A methionine on a helix of adenylate kinase lay at the heart of this site, with the starting binder's aromatic side chains gathered around it. Every structure and outcome here was computed from modelled interfaces, and none was measured.

Target: MRLVLLGPPGSGKGTQAAQMKETLQIPHISTGDLLRSEVVAGTPLGLQAKQVMAQGDLVSDAILIGMLESRLSHTDVVKGFILDGYPRNLSQAAALDGLLAKLGHPLNAVVQLEVPTDVLVERIAGRAQAEGREDDTPDAVRKRLQVYNDSTAPVIGFYQQRGILLRVDGVGRLDEVSQRIVVALGC

Starting minibinder, 65 residues: SKSREEFFEIFFEFLKEKVENGKEYYKEGEKKKKEGEEPYEKYRKEAMKYFDKYFDEFIDYYMDR

Folding the sequences together gives this model.
């Protein structure tokens, strides 16, 4: 079972990915953990990525896809994986599709957690206020969510056209949302 | 460049609540952006002094945006 998990900030995507790891007995691959592990291990790609960021530039898609190819070559992904944090745009979605086709292991599904914008704003802005932070005002959160939606809409379209997009209601308790994902996957 | 501009927008947004002058850096960047000028340029060197200290936390922020 080879999955991509999509969801906006505050959707509980990471929590659901951790639950799916346990339920499906497949590794959770987060691109943040991947980047950090490559840097700590001192791999050529990890050192290159850190150097690029230290110079004040974005990590290139070539670096990210290279790290992902290395990770997907490990034996622990033979039964599948849950990919989190990639793709974030159409170019990355196409690159992942090409990589997985080259490996002979296409995605089975892309799970999109759907949470109403007002619920996300309340979670993110409410948490910041409760913690005494001045960031993540409702307006700042709405702008950040609009940026996410604009970049993600083409990714959703890409997977919808390929017939592998599963839209899942992301509102509810951890176990309720996890069960909806399991049902949507046909497990 | 666009890559550098976007990197610093993300980095200053992250620093806003992490360091004493972080809100000032972010406000200056947003002001320049609204004015159509190169945003997030003035305080880049000052902000990069925090890069190594906050690298692990920043990676999570950067990749999870």
């Amino acid at each position: 079972m080879r999955l991509v998990l999509l969801g906006p900030p505050g959707s509980g995507k990471g929590t659901q990915a951790a639950q799916m790891k346990e339920t499906l007995q497949i590794p959770h691959i987060s691109t943040g953990d991947l980047l950090r592990s490559e840097v700590v291990a001192g791999t050529p790609l990890g050192l290159q990525a850190k150097q690029v960021m230290a110079q004040g530039d974005l990590v290139s898609d070539a670096i990210l896809i290279g790290m992902l190819e290395s990770r997907l070559s490990h034996t622990d992904v033979v039964k599948g994986f849950i990919l989190d944090g990639y793709p974030r745009n159409l170019s990355q979605a196409a690159a992942l599709d090409g990589l997985l086709a080259k490996l002979g292991h296409p995605l089975n599904a892309v799970v999109q957690l759907e949470v109403p914008t007002d619920v996300l704003v309340e979670r993110i802005a409410g948490r910041a206020q409760a913690e005494g932070r001045e960031d993540d005002t409702p307006d700042a959160v709405r702008k950040r969510l609009q940026v996410y939606n604009d970049s993600t809409a083409p990714v959703i379209g890409f997977y919808q056209q390929r017939g592998i997009l599963l839209r899942v209601d992301g509102v509810g308790r951890l176990d309720e949302v996890s069960q909806r994902i399991v049902v949507a996957l046909g497990c | 460049s666009k890559s550098r501009e976007e990197f610093f927008e993300i980095f200053f947004e992250f620093l806003k609540e992490k360091v004493e002058n972080g809100k000032e850096y972010y406000k200056e960047g947003e002001k320049k952006k609204k004015e159509g000028e190169e945003p997030y340029e003035k305080y880049r060197k000052e902000a990069m002094k925090y890069f190594d200290k906050y690298f692990d936390e920043f990676i999570d922020y950067y990749m999870d945006r």

The binder's third helix ran past target Met53 toward Gly32 and Leu35, while its first helix met the target loop from Gly56 to Leu58 and reached Asp135. Each mutant was built on the current lead, initially this starting design, and compared with it.

## Mutant 1: E13K, Y62L

Set against the current lead, the E13K/Y62L mutant was predicted to be an equivalent binder. Binder position 13 made no lasting contact either way. Leu62 still touched target Leu58 but lost the tyrosine's contact with Met53 and its hydrogen bond to the target's Val59 backbone. Binder Phe55 moved against Met53, perhaps compensating. Neither mutation was kept.

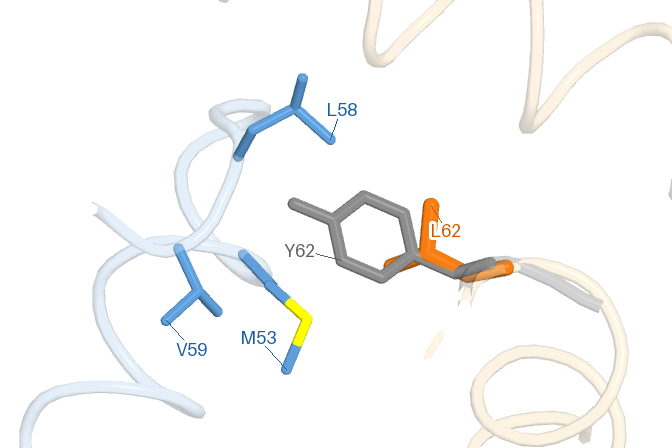
Y62L beside target Met53, Leu58 and Val59, with the old side chain gray, the new one orange and target residues blue. In every panel, a dashed line is a polar contact in that particular model; the discussion ignores those that don't recur across predictions.

## Mutant 2: E17R, I59V

Scoring E17R with I59V suggested better binding. On the first helix, Glu17 had faced the like-charged target Asp135, whereas Arg17 formed salt bridges with Asp135 and Asp136, despite the nearby Arg144. On the third helix, the smaller Val59 stayed against target Gly32 and Leu35, exchanging Met53 for Arg36. Turning repulsion into attraction seemed the likelier cause, though the mutations were not separated. This mutant became the current lead.

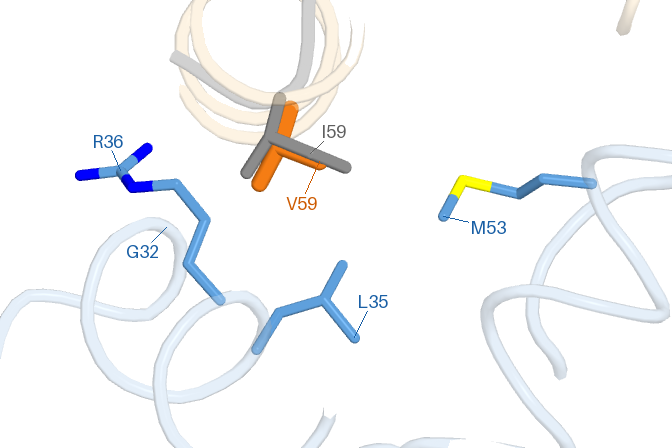
I59V among target Gly32, Leu35, Arg36 and Met53.

## Mutant 3: E6S, R17M, R65N

Put simply, E6S, R17M and R65N were predicted to make the binder stick far less tightly. The uncharged Met17 gave up the salt bridges to target Asp135 and Asp136, plausibly a major cost. Ser6 hardly reached target Leu58, and the terminal Asn65 lost a backbone hydrogen bond to target Arg88. All were discarded.

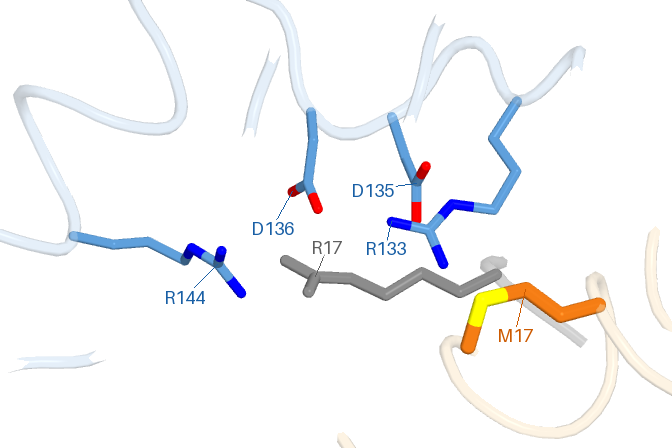
R17M near target Arg133, Asp135, Asp136 and Arg144.

## Mutant 4: R4K, K16R, M63F

The R4K/K16R/M63F mutant showed improved binding in the model. Near the end of the third helix, Phe63 retained methionine's contacts with target Thr31, Gly32 and Leu64 and added Leu35, so the broad ring may have filled this largely nonpolar patch better. Lys4 preserved the hydrogen bond to the target's Gln55 backbone and the salt bridge to Asp57, against which it now also rested. Position 16 only grazed target Asp135, as before. All three passed into the current lead.

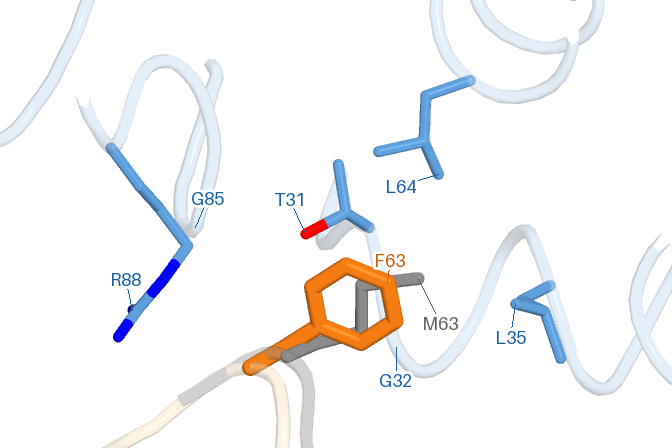
M63F with target Thr31, Gly32, Leu35, Leu64, Gly85 and Arg88.

## Mutant 5: F51M, F63S

Compared with the current lead, F51M with F63S was a weaker predicted binder. On the third helix, Phe51 had covered target Lys50, Met53 and Ala54, but Met51 merely brushed Met53. Ser63 hydrogen-bonded to the target's Gly32 backbone while abandoning Thr31, Leu35 and Leu64. The new bond apparently could not repay the lost nonpolar contact, and the lead stood.

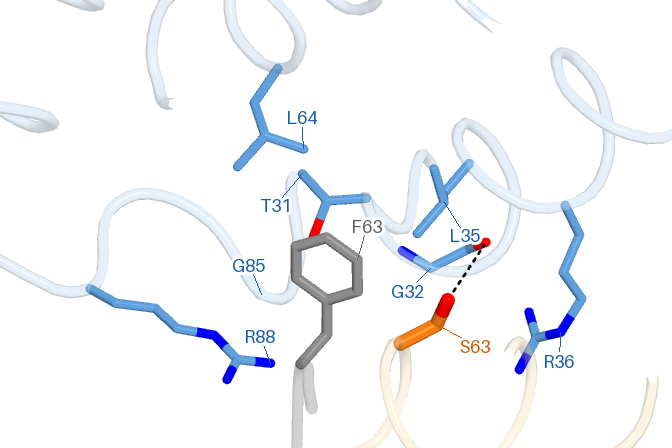
F63S with target Thr31, Gly32, Leu35, Arg36, Leu64, Gly85 and Arg88.

## Mutant 6: S3I, K4Q, F7S

Scoring S3I, K4Q and F7S pointed to much poorer binding. All three sat at the start of the first helix. Ile3 could not make serine's hydrogen bond to the target's Leu58 backbone, and Gln4 lost lysine's bonds to target Gln55 and Asp57. Ser7 found the Asp57 backbone but no longer reached Met53 or Leu58. The binder's hold on this loop had probably loosened, and nothing was retained.

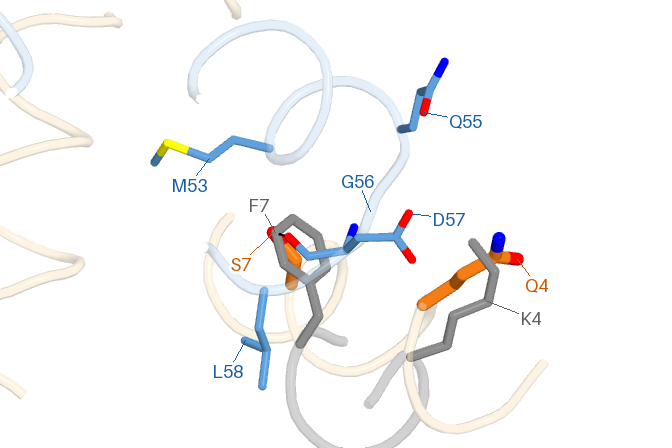
F7S and K4Q along target Met53, Gln55, Gly56, Asp57 and Leu58.

## Mutant 7: F51L, R65E

F51L and R65E were expected to make the binder stick less tightly. Leu51 held target Met53 and Ala54 but fell short of Lys50. Glu65 traded its backbone bond to target Arg88, and the repulsion from that residue, for hydrogen bonds to Ser30 and the Thr31 and Gly32 backbones. Those gains may have been outweighed by the smaller residue at 51 and by binder Lys4 losing its salt bridge. The lead was unchanged.

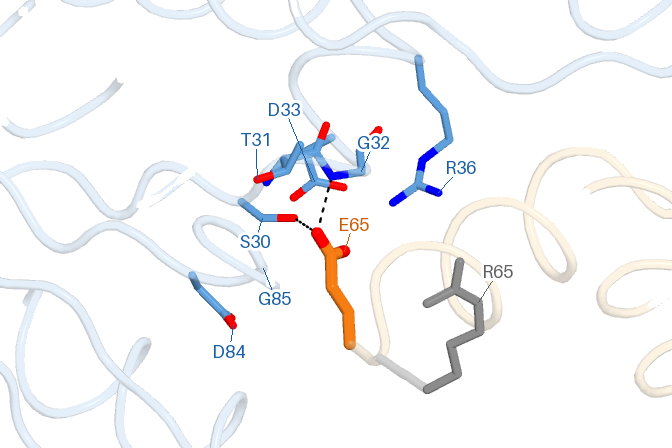
R65E, with the old binder laid onto the new pose, near target Ser30, Thr31, Gly32, Asp33, Arg36, Asp84 and Gly85.

## Mutant 8: K4G, F7L

The K4G/F7L mutant showed sharply reduced predicted binding. Leu7 touched the same target residues as phenylalanine had, Met53 and Gly56 through Leu58. Gly4, lacking a side chain, lost the links to target Gln55 and Asp57, and glycine also tends to destabilize helices. That made K4G the more obvious suspect, without clearing F7L. Both were dropped.

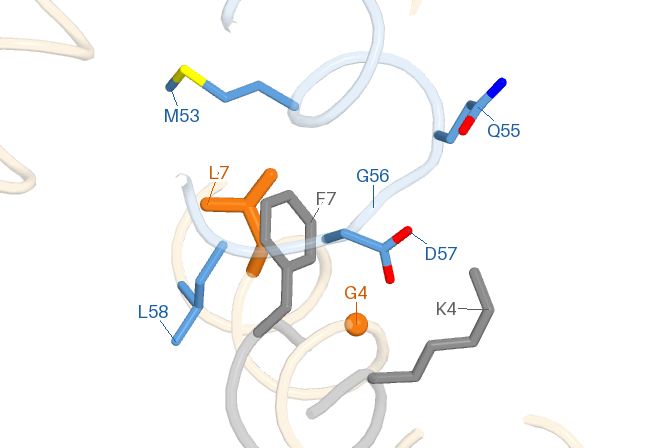
F7L and K4G beside target Met53, Gln55, Gly56, Asp57 and Leu58.

## Mutant 9: F8H, E30L, M48V

Against the current lead, F8H/E30L/M48V was modelled as a far weaker binder. His8 and Val48 drew back from target Gly56 and Ala54, respectively, and Leu30 on the second helix lost a salt bridge to target Lys143. Binder Lys4 also let go of target Gln55 and its salt bridge with Asp57. Several losses at the rim seemed to add up, and none of the mutations was kept.

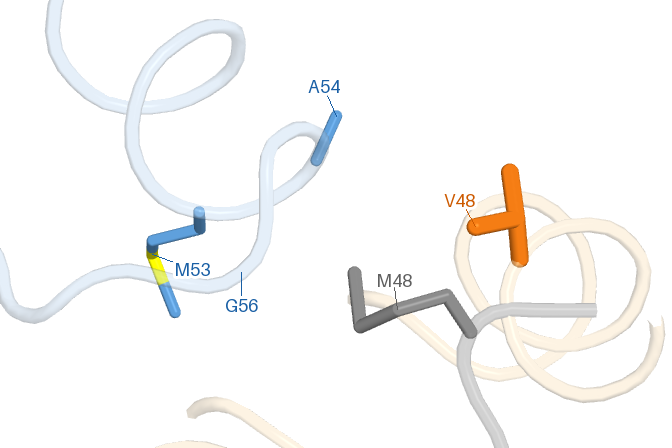
M48V near target Met53, Ala54 and Gly56.

## Mutant 10: E6D, M48W

Scoring E6D with M48W suggested far poorer binding. Asp6 still met target Leu58, and Trp48 added target Gly56 to the existing Ala54 contact. Binder Glu30 lost its salt bridge and Lys4 sat less closely against target Asp57, but the contacts did not explain so large a drop. The lead stayed in place.

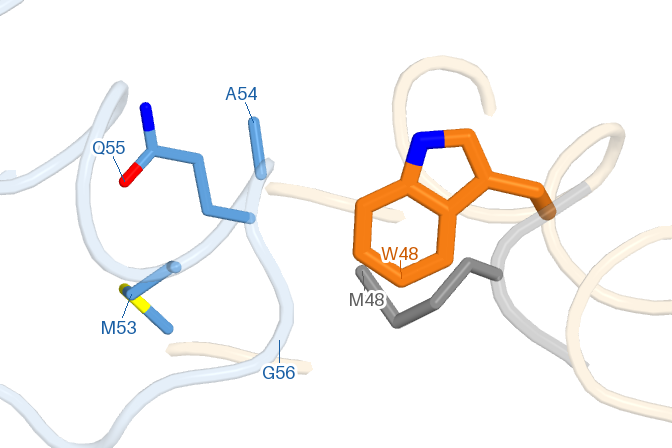
M48W beside target Met53, Ala54, Gln55 and Gly56.

## Mutant 11: E6V, E41K

In short, E6V and E41K were predicted to make the binder stick more tightly. Val6 lay against target Leu58 as glutamate had, but offered a wholly nonpolar partner, plausibly a better match for leucine. Binder Tyr62 also regained its contacts with target Met53 and Val59, including the hydrogen bond. Position 41, in a binder loop, stayed clear of the target, though an indirect effect remained possible. This became the current lead.

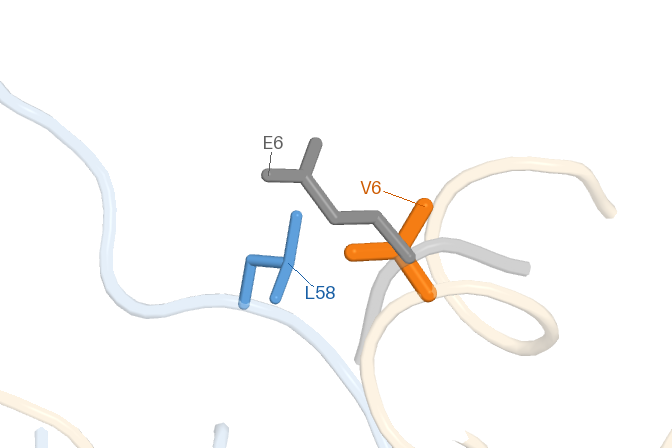
E6V next to target Leu58.

## Mutant 12: F55E, F63M

The F55E/F63M mutant showed greatly reduced binding in the model. Binder Phe55 had spanned target Leu35, Val39 and Lys50, while Glu55 held only Lys50, now through a salt bridge. Met63 gained target Gly32 but lost Leu64. An exposed ion pair was probably poor compensation for uncovering hydrophobic surface. Neither mutation went forward.

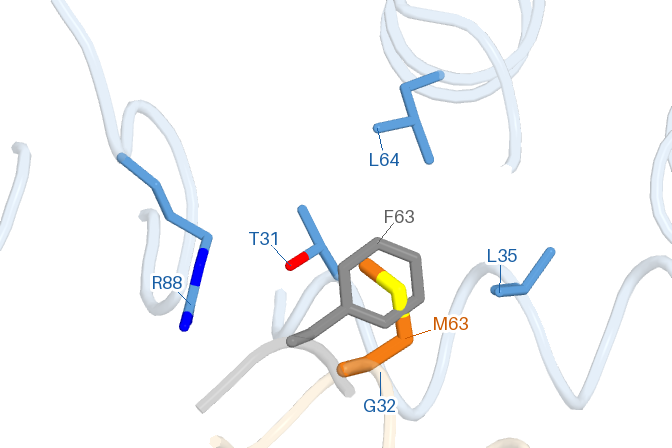
F63M among target Thr31, Gly32, Leu35, Leu64 and Arg88.

## Mutant 13: S3T, K4S

Relative to the current lead, S3T with K4S was a weaker binder by prediction. Thr3 touched target Leu58 and hydrogen-bonded to Asp57 instead of the Leu58 backbone. Ser4 bonded to the target's Gly56 backbone, giving up Gln55 and the Asp57 salt bridge. Short polar side chains seemed unable to replace lysine's reach and charge, and both were set aside.

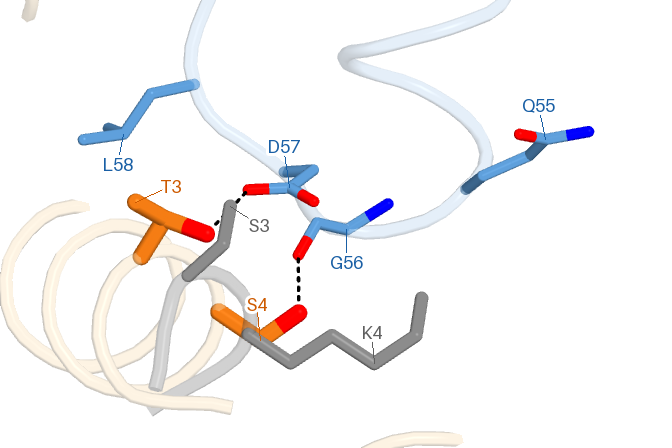
K4S and S3T along target Gln55, Gly56, Asp57 and Leu58.

## Mutant 14: F7Y, F8L, F63L

Scoring F7Y, F8L and F63L indicated much poorer binding. Tyr7 gained a hydrogen bond to the target's Met53 backbone but left Asp57, and Leu8 scarcely met target Gly56. Leu63 kept target Thr31 and made a backbone bond to Arg88, yet lost Leu35 and Leu64. Thinner nonpolar contact at both ends of the interface was a likely cause. The lead held.

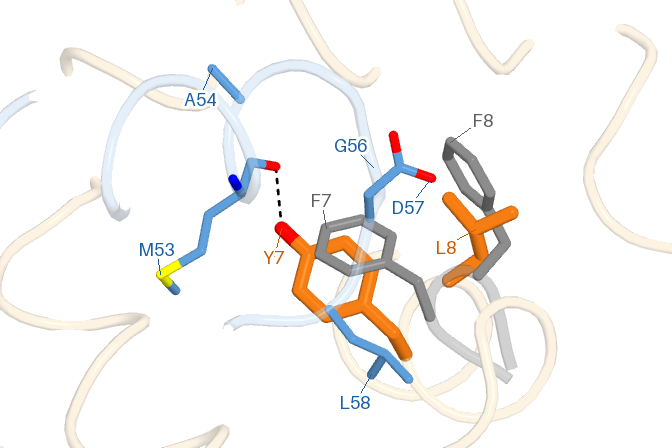
F7Y and F8L near target Met53, Ala54, Gly56, Asp57 and Leu58.

## Mutant 15: K4R, F51L

K4R and F51L were computed to make the binder stick less tightly. Arg4 still bonded to the target's Gln55 backbone and touched Asp57, but formed no salt bridge here, although it had in the starting design. Leu51 retained only target Met53, and binder Tyr62 slipped from target Met53 and Val59. As before, replacing Phe51 accompanied a decline, suggesting that the ring mattered. Both mutations were left behind.

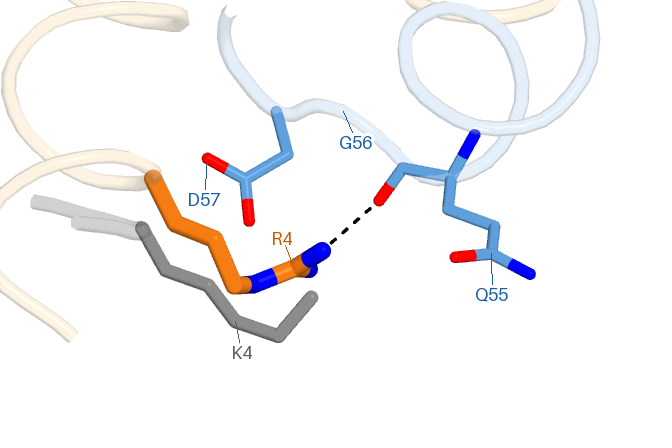
K4R beside target Gln55, Gly56 and Asp57.

## Mutant 16: R16Y, V59Q

The R16Y/V59Q mutant showed a large fall in predicted binding. Tyr16 settled against target Asp135 but removed a positive charge near that acidic loop. Gln59 stayed with target Leu35 and bonded to the Arg36 backbone, while leaving Gly32, and binder Asp56 lost its own bond to Arg36. A longer, polar side chain may have suited this spot poorly. The lead was retained.

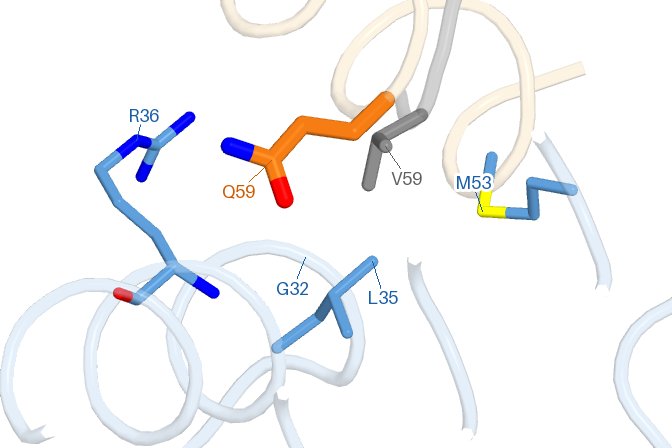
V59Q among target Gly32, Leu35, Arg36 and Met53.

## Mutant 17: R16K, F58W, Y62A

Set against the current lead, R16K/F58W/Y62A was predicted to be a much weaker binder. Lys16 made no lasting contact, and Trp58 met target Met53 as phenylalanine had. Ala62 kept Met53 and a backbone bond to target Val59 but lost Leu58 and Arg88. The binder shifted, and its Lys4 came away from target Gln55 and Asp57. Enlarging one side chain while shrinking its neighbour may have upset the fit. None was adopted.

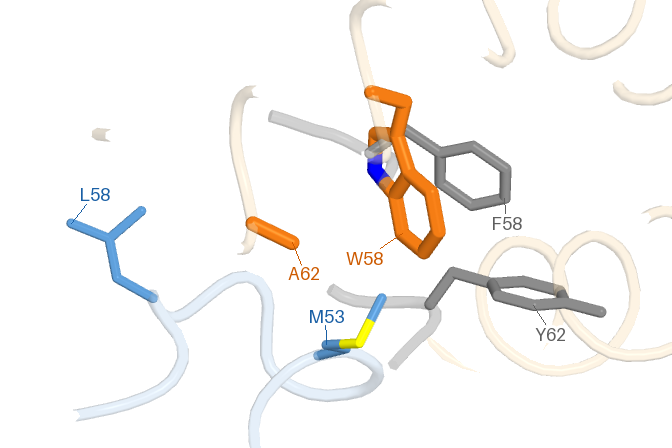
Y62A and F58W, with the old binder laid onto the new pose, beside target Met53 and Leu58.

## Mutant 18: R17E, Y62F, F63M

Scoring R17E, Y62F and F63M suggested far poorer binding. Glu17 replaced the salt bridges to target Asp135 and Asp136 with repulsion from Asp135. Phe62, lacking the hydroxyl, touched only target Leu58, and Met63 lost target Leu35 and Leu64. Since leucine had been tolerated at 62 in an earlier background, the other two mutations seemed likelier causes. All were dropped.

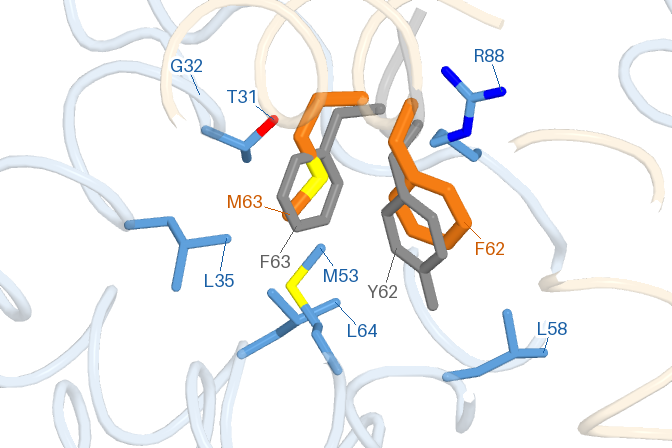
F63M and Y62F with target Thr31, Gly32, Leu35, Met53, Leu58, Leu64 and Arg88.

## What the predictions favored

Mutant 11 was the best overall, with a confidently modelled interface and far better predicted binding than the starting design. It carried R4K, E6V, K16R, E17R, E41K, I59V and M63F.

Final sequence: SKSKEVFFEIFFEFLRRKVENGKEYYKEGEKKKKEGEEPYKKYRKEAMKYFDKYFDEFVDYYFDR

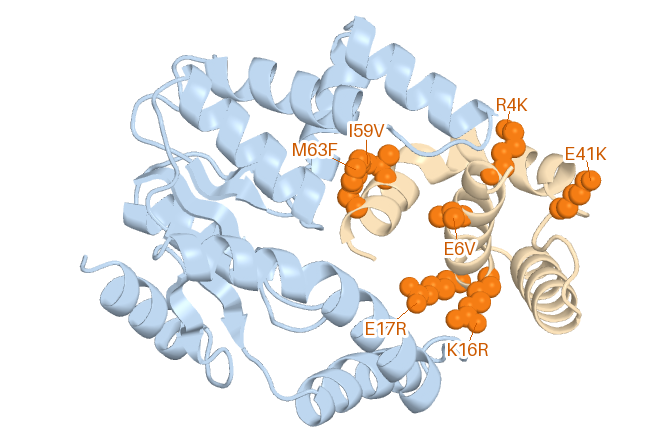
The final complex, with the target pale blue, the binder pale orange and side chains that differ from the start shown as orange spheres.

Mutations always came in groups, so each position's preference remained an inference. The predictions favored a broad hydrophobic face: binder Phe7, Phe51, Phe58 and Tyr62 around target Met53, Phe55 across Leu35 and Val39, and Phe63 against Thr31, Leu35 and Leu64. Compact nonpolar residues suited binder position 6, beside target Leu58, and position 59, beside Gly32 and Leu35. Binder Phe8 and Met48 covered the rim at target Gly56 and Ala54.

Around that face, the predictions favored positive charge opposite the target's aspartates, with binder Lys4 at Asp57 and Arg17 at Asp135 and Asp136, along with Ser3 bonding to the target's Leu58 backbone. They argued against neutral or acidic residues at 4 and 17, smaller side chains at 7, 51 and 63, and polar ones at 55 and 59, even when the replacement brought a new hydrogen bond or salt bridge.